# Reading a nanobody interface with dihydrofolate reductase, swap by swap

The target is dihydrofolate reductase: MSEADPKIVLVAAHARNMVIGRDGDMPWRLPTDLKHFKAVTLGTPVIMGRKTFLSIGRPLPGRANIIVSRSGFAADGVETVASLKAAIELARHHARQSGAAQVSVLGGGEIYAQAIDLADELVLTEVDADIEGDTVFPAIDSSLWQKVSHSDPVKSEKDSHSVRFAVWRRRDR

The starting nanobody, numbered sequentially along its chain: QLQLVESGGGLVQAGGSMRLSCAASRNIEFTPMGWHRQAPGKQRELVAKIEIGSINYADSVKGRFTISRDNTKNTVYLQMNSLKVEDTAVYYCAAIPQMDPELYWGQGTQVTVSS

Backbone model:
């Protein structure tokens, strides 16, 4: 059987200029990416900040939802912890109980910035546009991270932009 | 949270024109938006919808109503021409958020067409 510690995976969509958000929302509409996001995260515990949860609007079905908030945030269908470290510990507990191989970190920008140094993989959607925004994905240091897969461009009729799916793995892990 | 506020309704004579506005609290450039209406004693029905790549109208309003949007104002419009008494209804703006499966609704604006 695999190791006792499930992988820590960051899951995000970002523009060419690394923007992930504007005014508490995503500045695109990508049903193709939503399907991909569901396929990657379903059955795994998900970790997010309070603002990201409020942007989503409800707990994600079929996944344990863990919110990082120091303010004692409470909502039906979620578990709240005060720190990312506590969130990872709780998420790994859930993953071991369910047999999930990973925990999924969903952002926002502050959570990604804290989590990237702890992560084993980045599962990223590259939105093919430069977009103005107020929140970014952290810089990916290519001496520490290797892009191990990169899809052809994809754009369905209802997507606002073309995207490419990428997977990065940490070097020396 | 996305909020929608309709305006522009009122009383108009048959054959006249009226323009409804729906102001959104967030950017709606890529959000599917629509107008629905509910006449007294009737169920709410779709009137017009605008989304990426398509605009659709109910048969009863084709050629008379036009949906449009102004992304700089986060506003969707319904231009209603050649109004008929049967167009009398409360008109509601609706949006389909990306992550939430439920439609978001405005509070509605009354349109009354007199003969």
């Amino acid at each position: 059987m695999s190791e006792a510690d499930p992988k820590i995976v960051l899951v995000a969509a970002h523009a060419r200029n690394m923007v992930i958000g504007r005014d508490g929302d995503m500045p695109w509409r990508l049903p193709t990416d939503l399907k991909h996001f569901k396929a990657v995260t379903l059955g795994t515990p998900v970790i997010m900040g309070r603002k990201t949860f409020l942007s989503i609007g409800r707990p994600l079905p079929g996944r344990a939802n863990i919110i990082v908030s120091r303010s004692g945030f409470a909502a039906d269908g979620v578990e709240t912890v005060a720190s990312l470290k506590a969130a990872i510990e709780l998420a790994r507990h859930h993953a071991r109980q369910s047999g999930a191989a990973q925990v999924s970190v969903l952002g926002g920008g502050e959570i990604y910035a804290q989590a990237i140094d702890l992560a084993d993989e980045l599962v990223l959607t590259e939105v093919d546009a430069d977009i103005e925004g107020d929140t970014v994905f952290p810089a990916i240091d290519s001496s520490l991270w290797q892009k191990v897969s990169h899809s052809d461009p994809v754009k369905s009729e209802k997507d606002s932009h073309s995207v490419r799916f990428a997977v990065w793995r940490r070097r020396d892990r | 949270q996305l909020q929608l506020v309709e305006s522009g309704g009122g009383l108009v004579q048959a054959g006249g024109s009226m323009r409804l506005s729906c102001a959104a609290s967030r950017n709606i450039e890529f959000t599917p938006m629509g107008w629905h209406r509910q006449a007294p004693g009737k169920q709410r029905e779709l009137v017009a919808k605008i989304e990426i790549g398509s605009i659709n109208y109910a048969d009863s309003v084709k050629g008379r109503f036009t949906i449009s949007r102004d992304n700089t104002k986060n506003t969707v419009y319904l231009q209603m021409n050649s109004l008929k008494v049967e167009d009398t209804a409360v008109y509601y703006c609706a949006a389909i958020p990306q992550m939430d499966p439920e439609l978001y609704w405005g509070q509605g604006t009354q349109v009354t067409v007199s003969s």

All structures and outcomes here are computed predictions, untested by experiment.

## 1. E51Y

Glu51, in the binder's CDR2 loop, lies against target Lys158 and forms a salt bridge with it. The swap is predicted to be harmless but no help, so the starting design remains the template, the best design so far. The nanobody docks differently, with Tyr51 hydrogen bonding to target His36 and touching Ala39 and Val40. These contacts may offset the lost bridge.

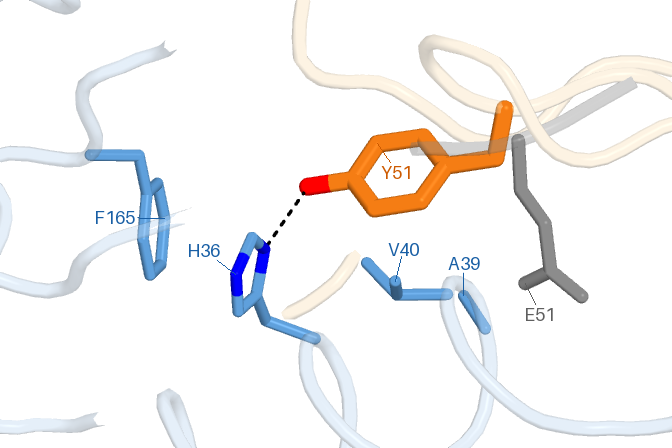
E51Y near target His36, Ala39, Val40 and Phe165, with the old binder overlaid on the new pose (old side chain gray, new orange, target blue). Throughout, dashed lines are the polar contacts of just the one model drawn; some don't hold up in repeat predictions, and the text doesn't count them.

## 2. P32L

Pro32 in CDR1 rests against target Arg29. Leucine is predicted to destabilize the complex severely. No reliable docking emerges, so contacts cannot explain why, though proline's compact, rigid ring may help shape the loop.

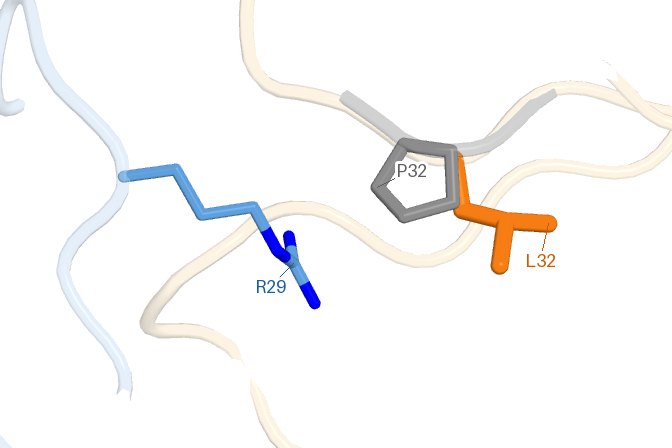
P32L beside target Arg29, with the variant overlaid on the template's pose.

## 3. N27Y+M99W

Binder Asn27 grazes target Arg22, while Met99 in CDR3 nestles among target Met26, Leu34, Phe37 and Ile56. Predicted binding is essentially unchanged, and neither swap is kept. Tyr27 stays peripheral, and Trp99 adds target Leu60 and a backbone hydrogen bond to Arg58. This hydrophobic pocket seems to have room for a larger side chain.

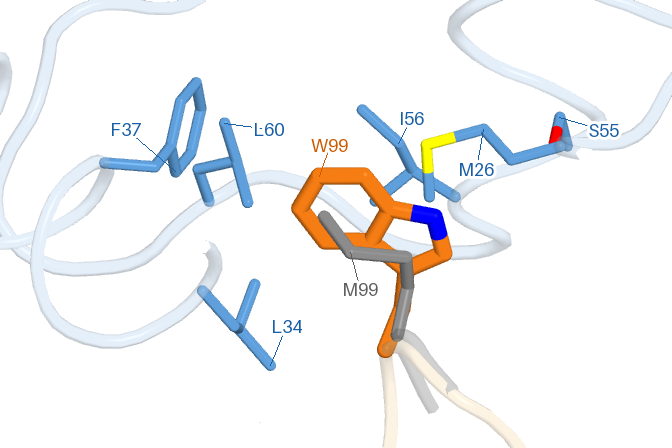
M99W among target Met26, Leu34, Phe37, Ile56 and Leu60.

## 4. Q98Y

Gln98 in CDR3 hydrogen bonds to the backbone of target Trp28 and Leu30 and leans on Arg29. The calculation strongly disfavors tyrosine. The candidate cannot be placed with confidence; plausibly, a bulky ring cannot reproduce the bonds of glutamine's slender amide.

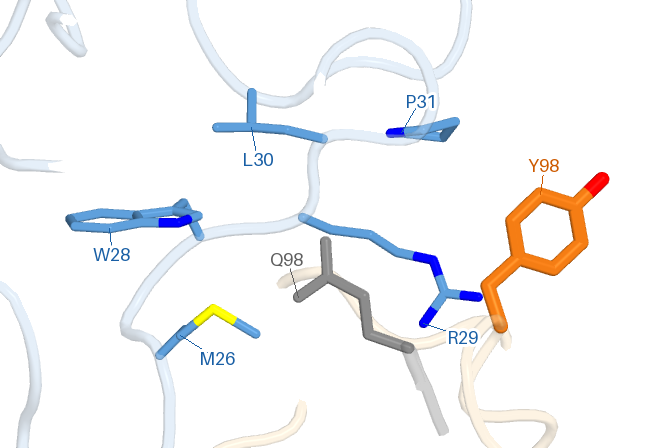
Q98Y overlaid on the template's pose, near target Met26, Trp28, Arg29 and Leu30.

## 5. D100N

Asp100 in CDR3 only brushes target Ile56. Asparagine is predicted to boost binding, and this candidate becomes the template. Asn100 hydrogen bonds to the backbone of target Gly57, while binder Pro97 and Met99 gain backbone hydrogen bonds to target Arg29 and Arg58, respectively. Unlike aspartate, asparagine has a side chain that can donate a hydrogen bond, which probably helps seat the loop.

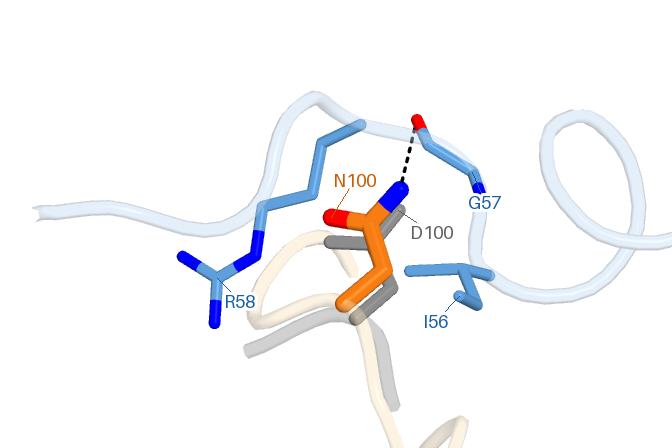
D100N beside target Ile56, Gly57 and Arg58.

## 6. G53K

Gly53 in CDR2 makes only glancing contact with target Glu157. Lysine is predicted to be very harmful. It lands near the similarly charged target Lys155, and target Lys158 loses its salt bridge with binder Glu51 and its packing with Ile52. Repulsion or the loss of glycine's flexibility could be responsible.

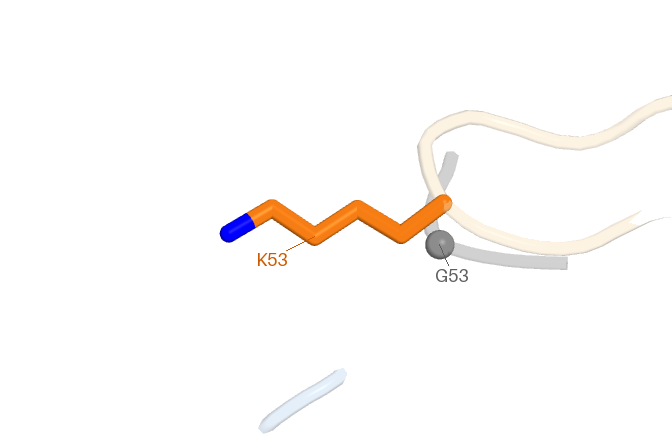
G53K with the old binder overlaid on the new pose and no target residue near enough to draw.

## 7. I96E

Ile96 in CDR3 makes a backbone hydrogen bond to target Arg29. Glutamate is predicted to stabilize the complex and joins D100N in the template. Glu96 keeps that bond and adds a salt bridge to the same arginine, a charge pairing that likely explains the gain.

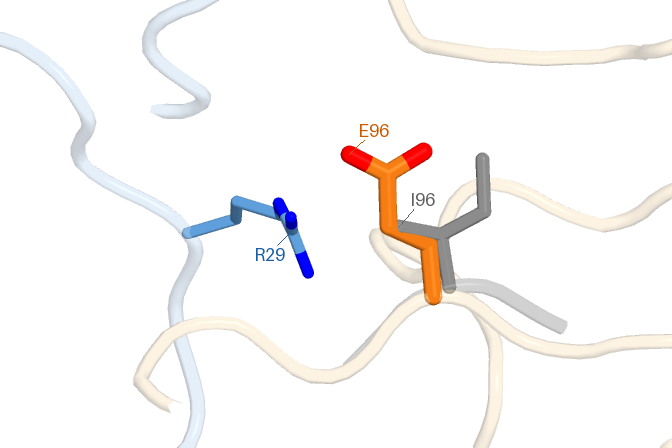
I96E beside target Arg29.

## 8. I52D

Ile52 in CDR2 sits against target Lys158 and Ser160. Aspartate is predicted to diminish binding sharply. Asp52 scarcely reaches Ser160, and binder Glu51 no longer lies against Lys158. Despite the nearby positive charge, this spot appears to need nonpolar bulk.

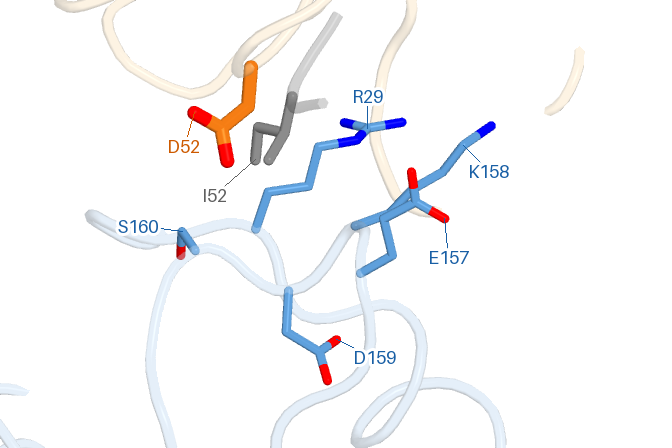
I52D near target Arg29 and the loop from Glu157 to Ser160.

## 9. P101E

Pro101 in CDR3 presses against target Arg58. This swap is heavily disfavored by the calculation. Glu101 finds no lasting partner, and binder Gln98 and Met99 lose hydrogen bonds to target Leu30 and Arg58. Binder Asn100 shifts its bond from target Gly57 to Ile56. The proline probably braces CDR3 for its neighbors.

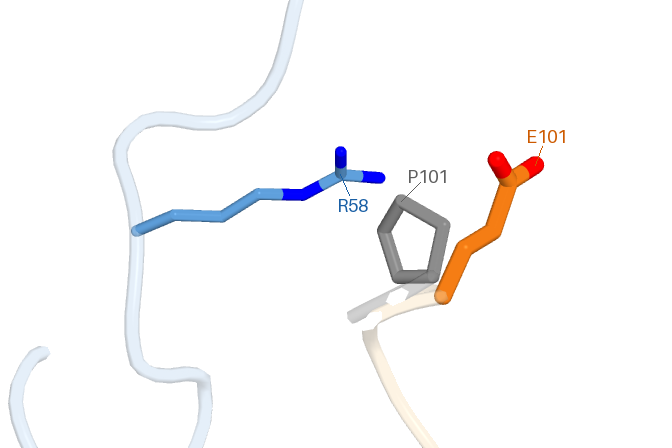
P101E beside target Arg58.

## 10. I52E

Binder Ile52, still against target Lys158 and Ser160, now becomes glutamate. The swap is predicted to destabilize the complex greatly. Glu52 merely skims the target loop, and binder Glu51 again loses its packing with Lys158, although binder Arg26 and Met99 gain contact with target Asp25 and Met26. Both acids fare poorly, suggesting that extra reach cannot replace a hydrophobic surface.

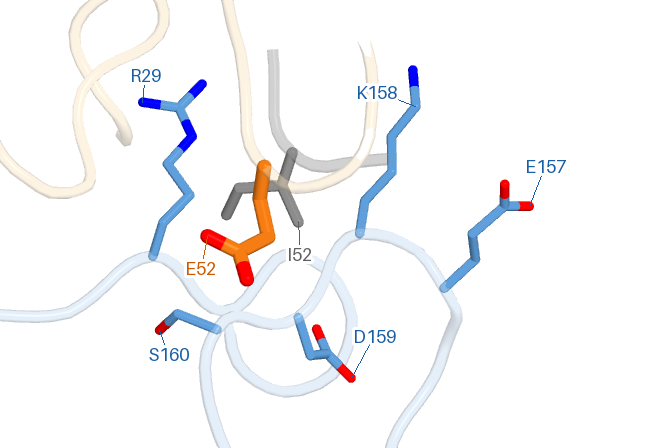
I52E near target Arg29, Lys158, Asp159 and Ser160.

## 11. F30W+P97R

Phe30 in CDR1 touches target Pro27, Trp28, Ser160 and His161, and binder Pro97 has a backbone hydrogen bond to target Arg29. Together the swaps are predicted to be helpful, and both enter the template.

Trp30 trades Pro27 for Arg29, while Arg97 keeps the backbone bond. Binder Gln98 moves a hydrogen bond from target Leu30 to Met26, binder Met99 reaches target Leu60, and binder Glu96 loses its backbone bond to Arg29. The broader ring may fit better, or removing proline may let CDR3 settle, but neither swap can be credited alone.

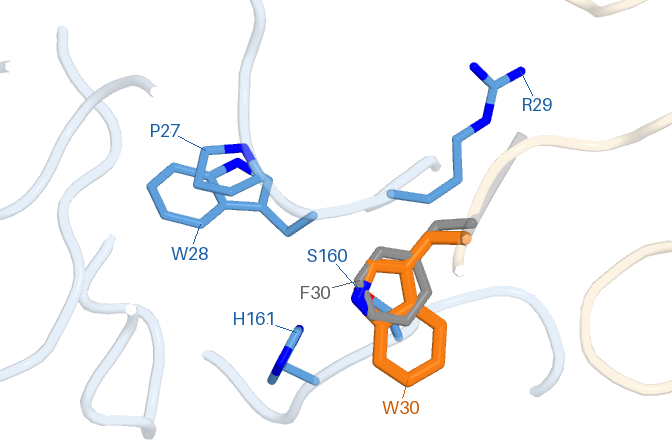
F30W among target Pro27, Trp28, Arg29, Ser160 and His161.

## 12. W30Y+Q98Y

Binder Trp30 contacts target Trp28, Arg29, Ser160 and His161. Binder Gln98 bonds to the backbone of target Met26 and Trp28 and also touches Arg29. The pair is predicted to be highly harmful. Neither tyrosine holds on to Arg29, and hydrogen bonds vanish between binder Arg97 and target Arg29, and between binder Ser54 and target Lys158. A looser grip around Arg29 is a plausible cause.

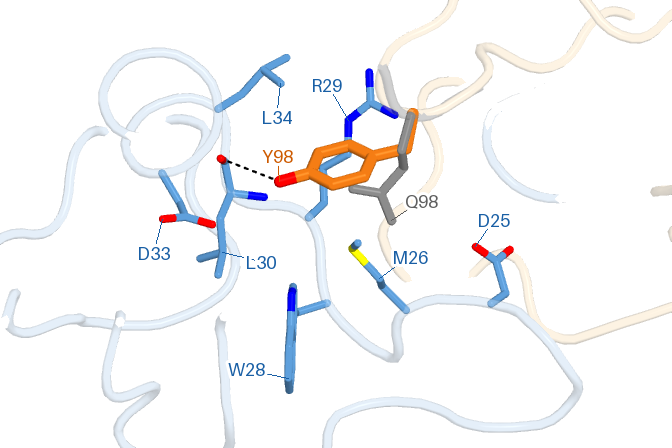
Q98Y near target Met26, Trp28, Arg29 and Leu34.

## 13. S54L+M99Y

Ser54 in CDR2 hydrogen bonds to target Lys158, and binder Met99 sits among target Leu34, Phe37, Ile56 and Leu60. These swaps are predicted to diminish binding steeply. Leu54 has no stable contact, while Tyr99 exchanges Leu60 for target Met26, which binder Gln98 releases. The missing serine hydroxyl, a polar ring in a greasy pocket, or both could be to blame.

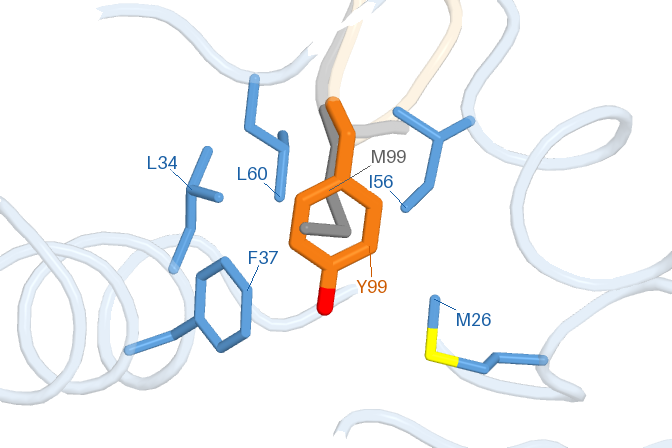
M99Y among target Met26, Leu34, Phe37, Ile56 and Leu60.

## 14. Q98Y

Binder Gln98, bonded to the backbone of target Met26 and Trp28, is now swapped alone on the current template. The calculation disfavors the change. Tyr98 lies against target Met26 and Leu34 but makes neither hydrogen bond, apparently a poor trade. The loss is milder than in candidate 12, suggesting that W30Y added harm there.

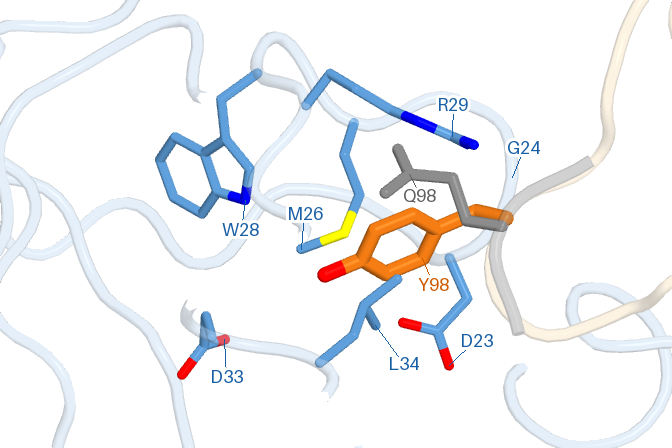
Q98Y with target Met26, Trp28, Arg29, Asp33 and Leu34.

## 15. R97F+Q98V

Binder Arg97 makes a backbone hydrogen bond to target Arg29, next to the bonds from binder Gln98 to the target backbone. Replacing both is predicted to destabilize the complex badly. No dependable pose is available to explain it, but valine, like tyrosine, lacks glutamine's amide, and Phe97 may contribute too.

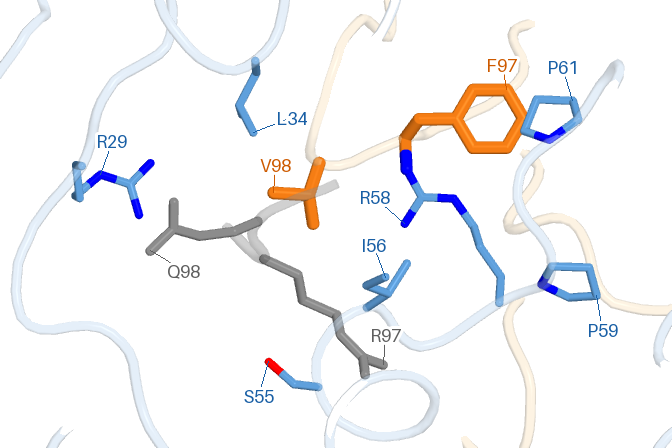
R97F+Q98V near target Arg29, Leu34, Ile56 and Arg58.

## 16. R26E+E51D

Arg26 in CDR1 forms a salt bridge with target Asp25, as binder Glu51 does with target Lys158. The calculation strongly disfavors this pair. Asp51 preserves its bridge, but Glu26 puts a negative charge beside Asp25, and binder Arg97 and Gln98 lose contacts with target Arg29. Repulsion is a likely cause, though neither swap is tested alone.

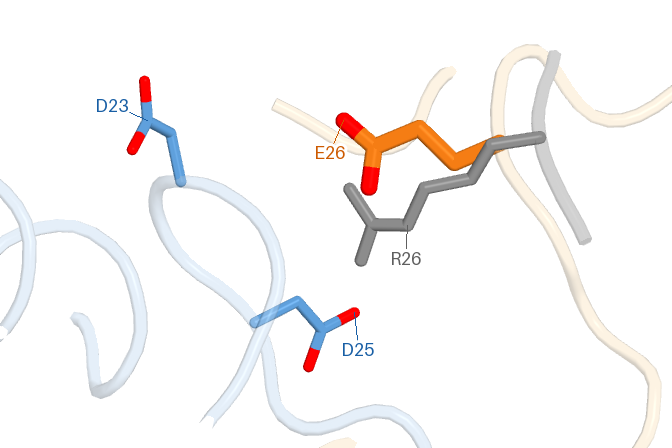
R26E near target Asp23 and Asp25.

## The resulting design

The best design carries F30W+I96E+P97R+D100N: QLQLVESGGGLVQAGGSMRLSCAASRNIEWTPMGWHRQAPGKQRELVAKIEIGSINYADSVKGRFTISRDNTKNTVYLQMNSLKVEDTAVYYCAAERQMNPELYWGQGTQVTVSS

It is predicted to bind far better than the start, and its interface is modelled with confidence.

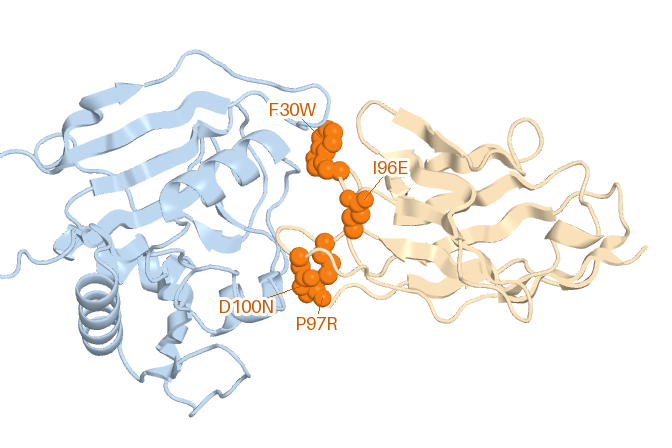
The whole final complex, with the target pale blue, the binder pale orange and side chains that differ from the start as orange spheres.

## What this target wants

The predictions favor a binder that surrounds target Arg29, with a large aromatic at binder position 30, proline at 32, an acid at 96 and a backbone hydrogen bond from 97. Binder Trp30 and Arg97 are favored as a pair.

In CDR3, they favor amides at 98 and 100 to bond with the target's backbone, and proline at 101. Position 99 suits a hydrophobic side chain in the pocket formed by target Leu34, Phe37, Ile56 and Leu60: methionine serves, and tryptophan appears tolerated.

Elsewhere, the favored design sets a positive charge at binder position 26 against target Asp25, and meets target Lys158 with an acid at 51, a nonpolar side chain at 52 and serine at 54. The evidence for 26 and 54 comes from paired swaps, and tyrosine at 51 does about as well in another pose.

The predictions argue against acids at 52, lysine at 53, leucine at 32, glutamate at 101 and giving up the glutamine at 98. A charge on the target is not enough reason to place its opposite nearby, especially where the existing binder residue supplies packing or loop shape.